Designing a minibinder against a Paenibacillus lactoylglutathione lyase

The binder covers a patch of Paenibacillus lactoylglutathione lyase made up of a helix, its flanking loops and part of a strand. The starting design has 87 residues and meets this surface mainly through its first and third helices.

Target sequence: MLEKLEHMQIPVRDLDESIAWYVQHLGFTSHEQSGQDHAFLTLPEGPMLMLWETQEDTHANFTYQGQTMPVLLYATSQIQALHDHLKNHNVEITFFQNEGFGWVLKFIDLNGNMWGVIEPNGKNNASIYA

Starting binder sequence: GLTRAQKRALAMIALLEAIKNRNLESEEDIFNILYVLFKNAEDLDEQYERDKRRLERYRDEGIITEEEYRKLMSVANKVYEKIKREQ

Folding the sequences together gives this model.
């Protein structure tokens, strides 16, 4: 029986470069690396993000009705600040709208991986969906 | 204090910002950044090879010029040799 999500995994082109980018722009903390071709990043809560270095043309994305969709969906309490930060650093933002339950932000990182980020509307609205 | 992994991440951020802003004239500044990156690596030789591959890619993709590539490689070689002697 499965009990919990242990790690999420994404492909990256360069470990050092990608660690720097995710730390700088997304607020990850670099965990001590345990191998030559992979690394672990952490947030205050949730499973670690595992990076796998590869030169293959591959991404942590899926396609739905001709649209690229993120495999990763993260939460934030500061989605507007994140949006503005990414925009100011010329990160490709593909979606930023309120979807009724909250704000959804989608962007493409330096490796071509799409990310989704969610901020629920208000404190009371968050309790309704929990 | 910061862990070795955190020091390496900060050094890499500083290097990438220096490249982005074309702020590569101070050999001493670049040396200090790369020294932190290499000194805190688990394997110096592997780190050196990773930096070589990254700089070659940057040159090939036009992120840095041929002249910038040669300067960054020269500094990386000096850092590698200095740390090698300290070991």

Every structure and effect described here is computed, with nothing measured in a lab. Mutations are always in the binder, and each variant is built on and compared with the running best, initially the starting design.

A5Q/L16T/E61Y changes two residues in helix 1 and one in helix 3. A5 lies against target S30 and E32, L16 against target E17, and E61 pairs with target R13. Predicted binding is weaker. Q5 reaches target H31, E32 and S34, but T16 and Y61 make no steady contact, and binder R57 loses its salt bridge to target D14. These losses may outweigh anything glutamine adds.

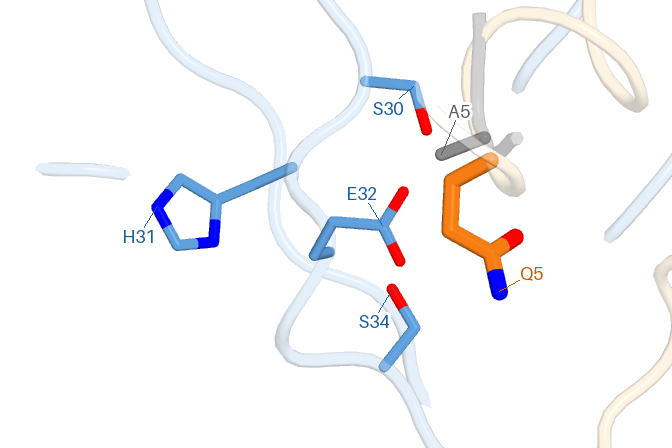
A5Q beside target S30, H31, E32 and S34, with the old side chain gray, the new one orange and target residues blue. These views use one predicted model apiece and draw its polar contacts as dashes; the text goes by what most predictions agree on, which may be fewer bonds.

Q6M/E17I alters helix 1, where Q6 rests on target T29 and E17 hydrogen-bonds to target Q24. The variant is predicted to bind much more weakly, and no reliable placement emerges. Isoleucine's side chain cannot make that hydrogen bond, which may contribute.

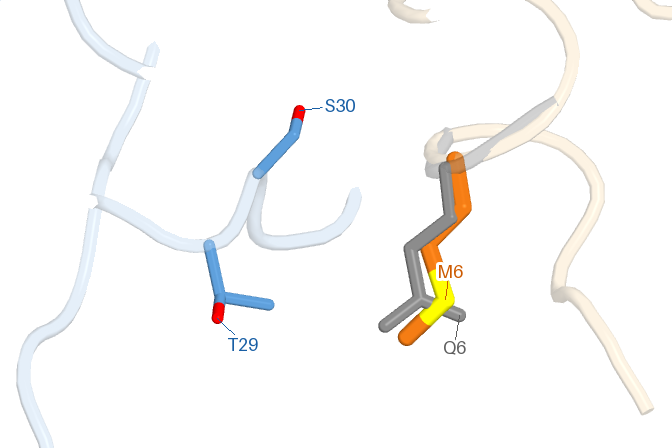
Q6M near target T29 and S30, overlaid on the earlier design's pose.

R4K/R8K exchanges two helix 1 arginines, R4 grazing target E32 and R8 forming a salt bridge with target D16. This is predicted to boost binding, and the variant becomes the running best. K8 keeps the bridge, while K4 gains a backbone hydrogen bond to target E32. That bond may help, though neither mutation is tested alone.

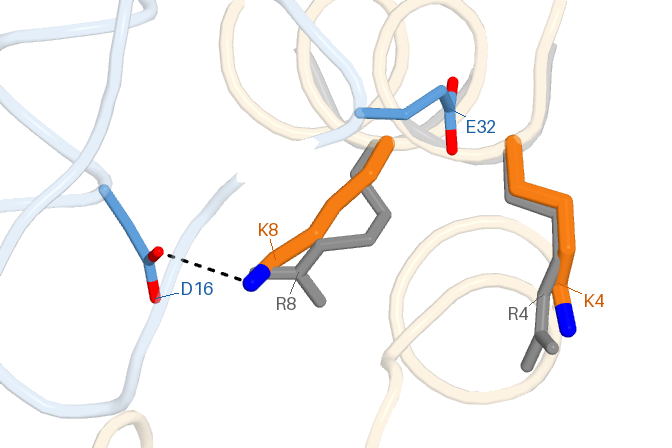
R8K and R4K with target D16 and E32.

Q6R/R54K/R57K changes the contact with target T29 and two helix 3 arginines, R54 bridging target D14 and D16, and R57 bridging target D14 and E17. Predicted binding is far weaker. K54 holds only target D14, K57 has no steady partner, R6 skims the surface, and binder T3 and K4 lose target E32. Arginine's broad charged group may span neighboring carboxylates better than lysine can here.

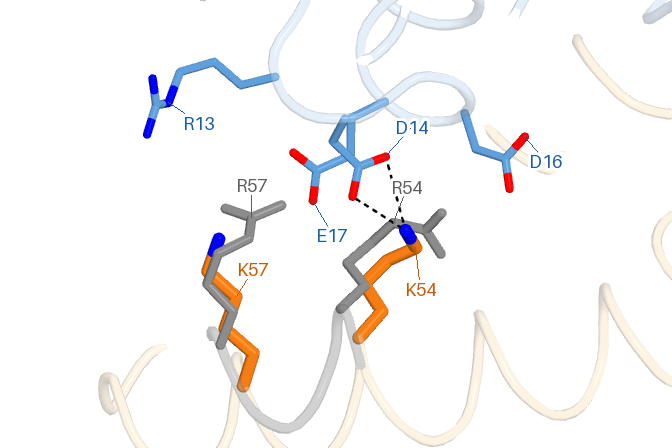
R54K and R57K with target R13, D14, D16 and E17.

In L16P/Q47E, the original leucine touches target E17 and the helix 3 glutamine hydrogen-bonds to target D16. The pair is computed to be highly unfavorable, leaving the binder's position uncertain. Proline could kink helix 1, and glutamate puts negative charge beside an aspartate.

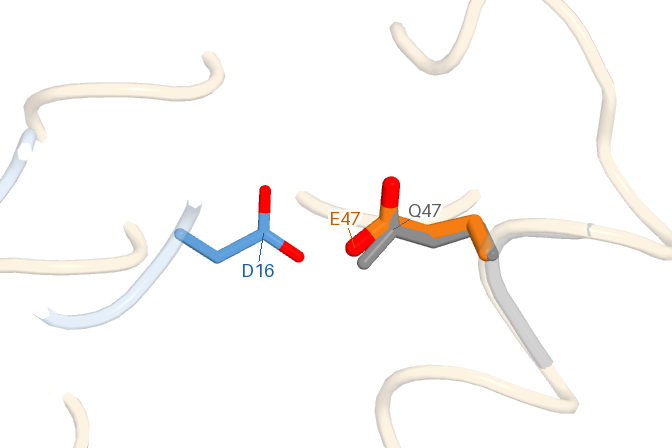
Q47E near target D16, overlaid on the earlier design's pose.

E17R/E46S replaces the partner of target Q24 and a helix 3 residue lying against target Q36. It is predicted to destabilize the complex greatly. S46 hydrogen-bonds to target Q36, but R17 finds no steady contact, so losing the bond to target Q24 is a plausible cause.

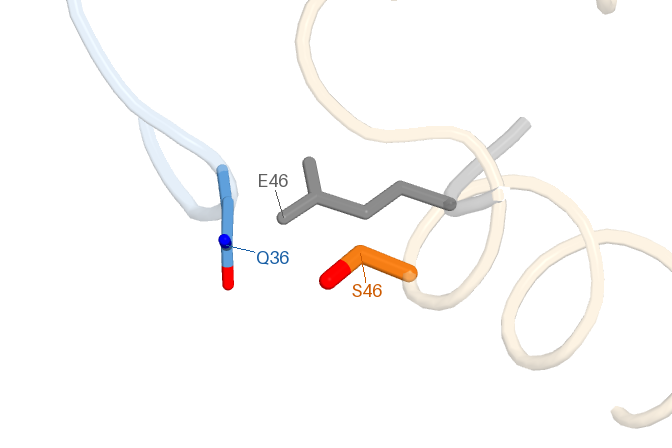
E46S beside target Q36.

Q6N/R50Y/R57K involves the contact with target T29, the R50 bridges to target D16 and E53, and the R57 bridges to target D14 and E17. The variant is predicted to bind far more weakly and has no dependable docked model. Neutral tyrosine cannot replace the salt bridges, although the other mutations may also matter.

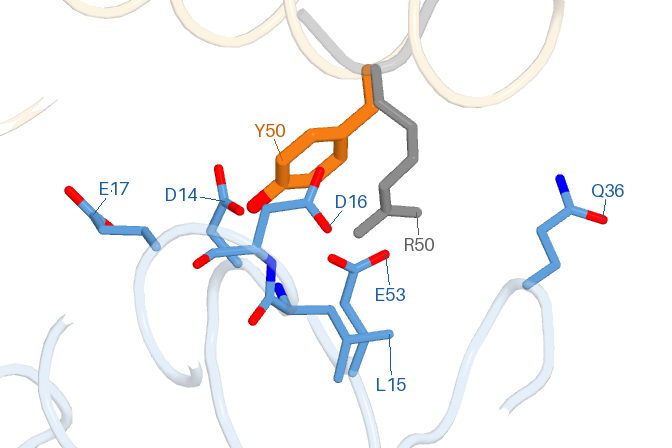
R50Y among target D14, D16, Q36 and E53, overlaid on the earlier design's pose.

A5L/M12Y/E25D changes the alanine against target S30 and E32, the helix 1 methionine over target D16 and A20, and a loop residue without steady contact. Predicted binding falls sharply, and the arrangement of the complex is unresolved. A rigid aromatic ring may fit poorly where flexible methionine lay.

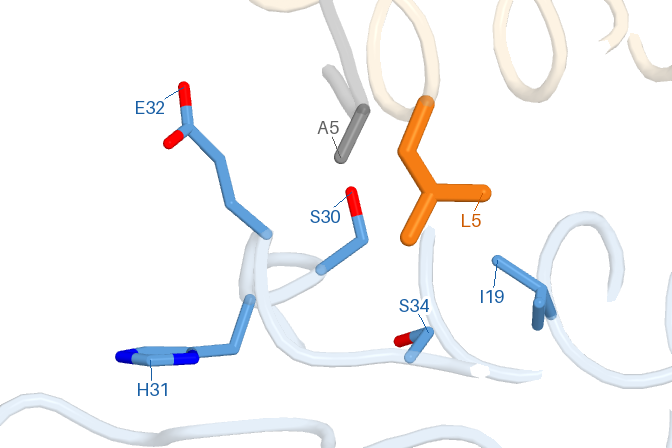
A5L with target I19, S30, H31, E32 and S34.

I13A/E17V/R54E acts on the helix 1 isoleucine covering target A20, V23 and Q24, the hydrogen bond to target Q24, and the bridges to target D14 and D16. This is computed to be strongly unfavorable, with no trustworthy binding mode. Less nonpolar coverage, a missing hydrogen bond and charge repulsion could each contribute.

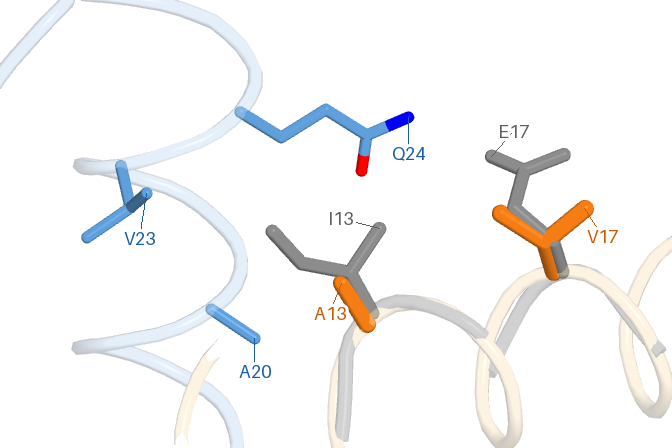
I13A and E17V near target A20, V23 and Q24, overlaid on the earlier design's pose.

T3V/L16V/D51P changes a loop threonine hydrogen-bonded to target E32, the leucine on target E17, and a helix 3 aspartate close to the like-charged target D16. The set is predicted to diminish binding greatly, and the binder is not placed with confidence. Valine lacks threonine's hydroxyl, and helix distortion by proline could outweigh any relief of repulsion.

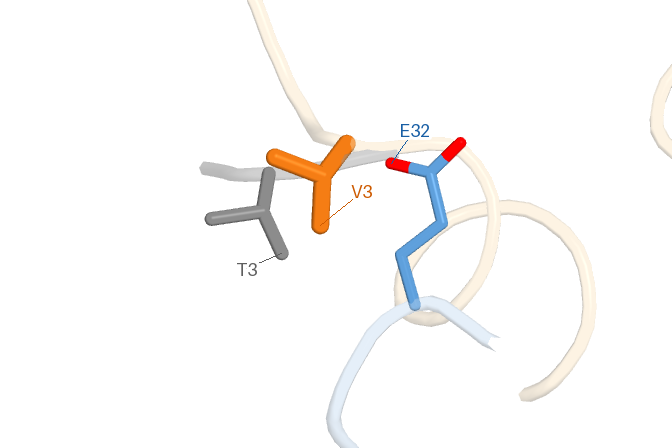
T3V beside target E32.

In A9E/L16I/R57I, the helix 1 alanine lightly brushes target I19, A20, V23 and S30, L16 meets target E17, and R57 bridges target D14 and E17. Predicted binding is much weaker, without a settled orientation. Glutamate may bury a charge against largely nonpolar surface, while I57 cannot form salt bridges.

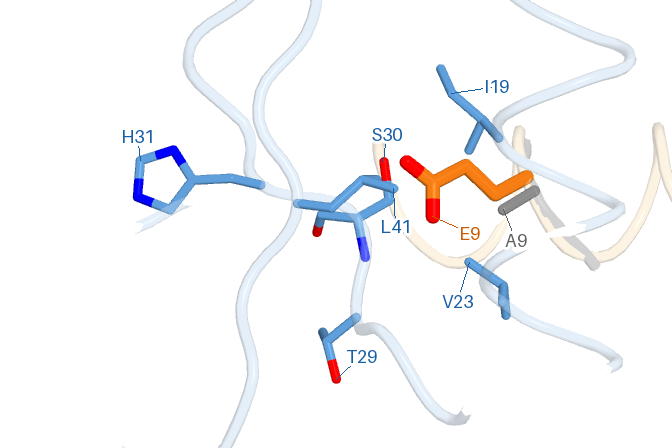
A9E near target I19, V23, T29, S30 and H31, overlaid on the earlier design's pose.

Q6M/K8L/E61V replaces residues that respectively rest on target T29, pair with target D16 and now only graze target R13. The complex is predicted to be strongly destabilized, and its geometry is uncertain. Losing the positive charge at position 8, which both arginine and lysine supply, is one possible reason.

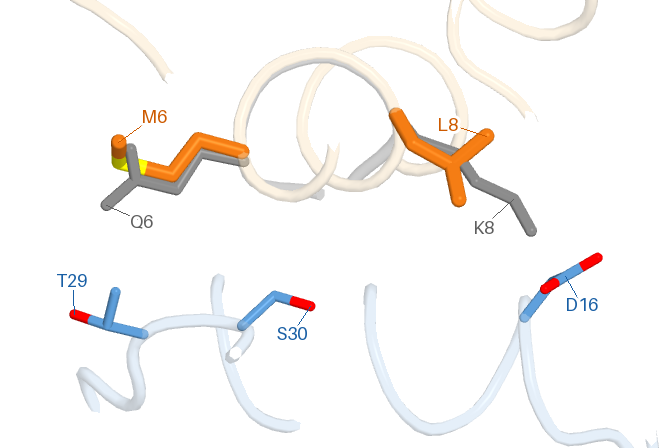
Q6M and K8L near target D16, T29 and S30, overlaid on the earlier design's pose.

A5V/L16P/E46M changes side chains lying against target S30 and E32, target E17 and target Q36, respectively. The variant is predicted to bind far more weakly, with no reliable fit to the target. Proline within helix 1 is again a suspect.

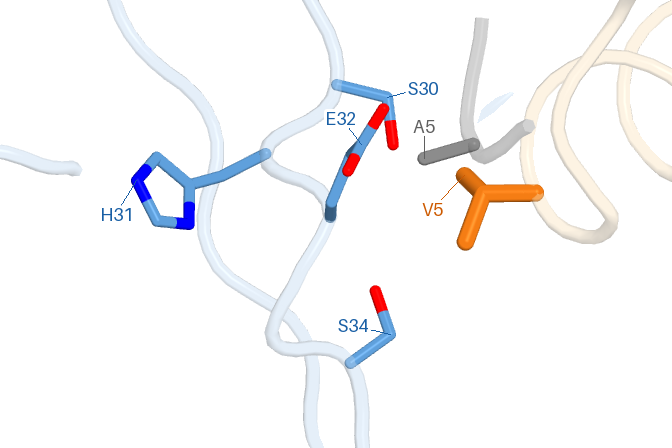
A5V with target S30, H31, E32 and S34.

A5L/A9G/R57N alters the alanines facing target S30 and its neighbors, along with the arginine bridging target D14 and E17. Predicted binding drops steeply, and no convincing complex emerges. Glycine may loosen the helix, and asparagine has neither arginine's reach nor its charge.

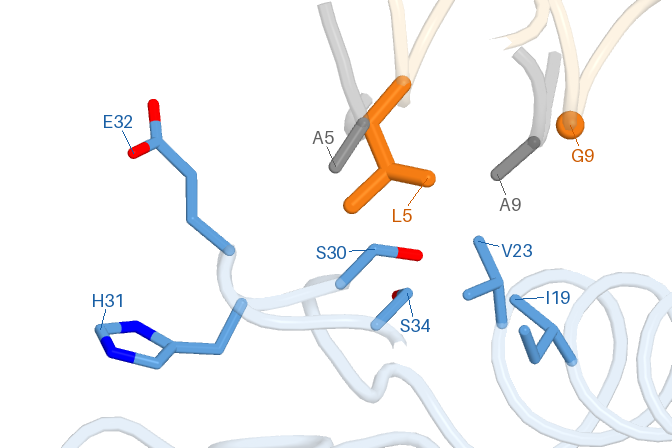
A5L and A9G with target I19, V23, S30 and E32.

K20E/L37F/E42I changes a helix 1 lysine grazing target H89, a helix 2 leucine without steady contact, and a loop glutamate brushing target S34. The variant is predicted to bind more tightly and becomes the running best. F37 settles against target D16 and I42 against target G35, while E20 has no steady partner and binder K4 loses its backbone bond. The added packing probably helps, though the individual contributions are unknown.

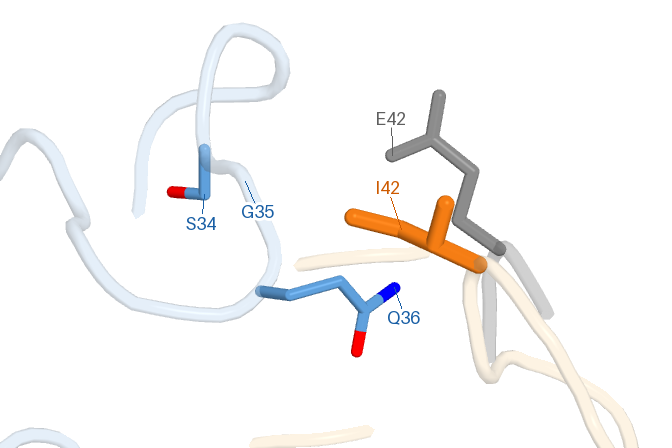
E42I beside target S34, G35 and Q36.

I13Y/I42E/D43T changes the isoleucine over target A20, V23 and Q24, the isoleucine on target G35, and a loop aspartate skimming target Q36. It is computed to be very unfavorable. Y13 trades target V23 for H25, E42 sits near the like-charged target E32, and T43 has no steady contact. Binder T3, A5 and Q6 also lose contacts, suggesting that the bulky ring displaces helix 1.

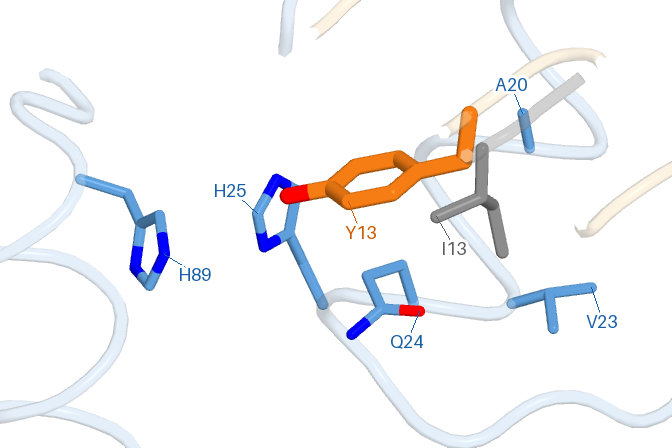
I13Y with target A20, V23, Q24, H25 and H89.

In E46Y/R50K/V75L, E46 touches and hydrogen-bonds to target Q36, R50 bridges target D16 and E53, and V75 in helix 4 has no steady contact. Predicted binding is stronger, making this the running best. Y46 lies against target Q36, K50 keeps the bridges, and L75 still has no steady partner. Tyrosine may offer broader packing and removes a negative charge near an acidic surface, but the contacts alone do not explain the gain.

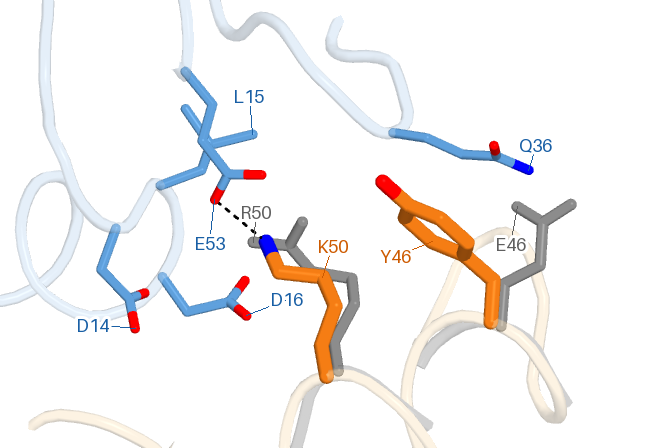
R50K and E46Y with target D14, L15, D16, Q36 and E53.

K8E/R54H replaces the lysine paired with target D16 and the arginine paired with target D14 and D16. This is predicted to diminish binding severely, leaving the docking uncertain. Glutamate probably repels target D16, and histidine is short and mostly neutral.

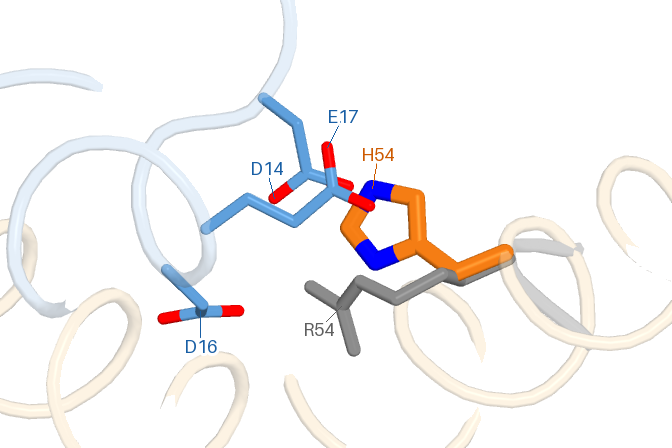
R54H near target D14, D16 and E17, overlaid on the earlier design's pose.

L16P/I42V/R54I changes the contacts with target E17 and G35 and the bridges to target D14 and D16. Predicted binding is far weaker, with no dependable placement. A disrupted helix and lost salt bridges are both plausible causes.

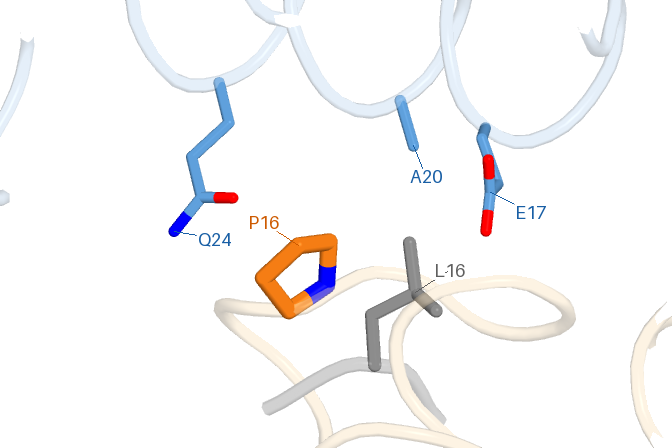
L16P near target E17, A20 and Q24, overlaid on the earlier design's pose.

The best design overall carries R4K/R8K, K20E/L37F/E42I and E46Y/R50K/V75L. It has a confidently modelled interface and is predicted to bind much more tightly than the start.

Final binder sequence: GLTKAQKKALAMIALLEAIENRNLESEEDIFNILYVFFKNAIDLDYQYEKDKRRLERYRDEGIITEEEYRKLMSLANKVYEKIKREQ

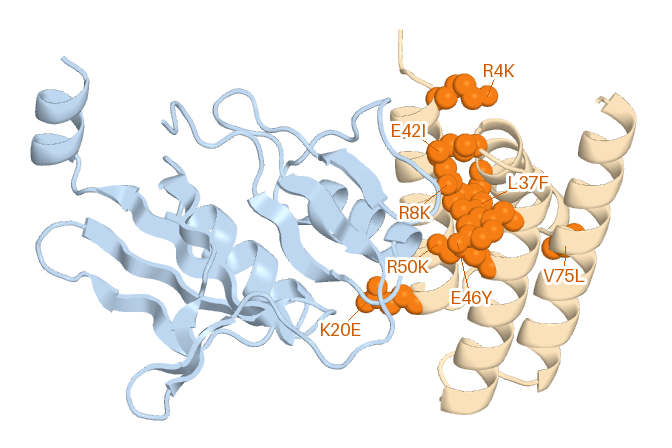
The final complex, with the target pale blue, the binder pale orange and side chains that differ from the start as orange spheres.

The predictions favor positive charge facing the acidic target residues D14, D16, E17 and E53. Lysine or arginine serves at binder positions 8 and 50, while every variant replacing arginine at 54 or 57 fares much worse. Along the target helix, they favor flexible or aliphatic side chains at binder M12, I13 and L16, with alanines at 5 and 9. Polar binder residues complete the fit, with T3 at target E32, Q6 at target T29, E17 at target Q24, Q47 at target D16 and Y58 at target E17. The predicted gains include new packing from binder F37 and I42 and an aromatic ring at 46.

The predictions argue against helical prolines, a bulky ring at binder position 12 or 13, and acidic or neutral replacements for the basic residues facing the target's carboxylates. Because every variant combines mutations, these preferences are inferences, firmest where several variants agree.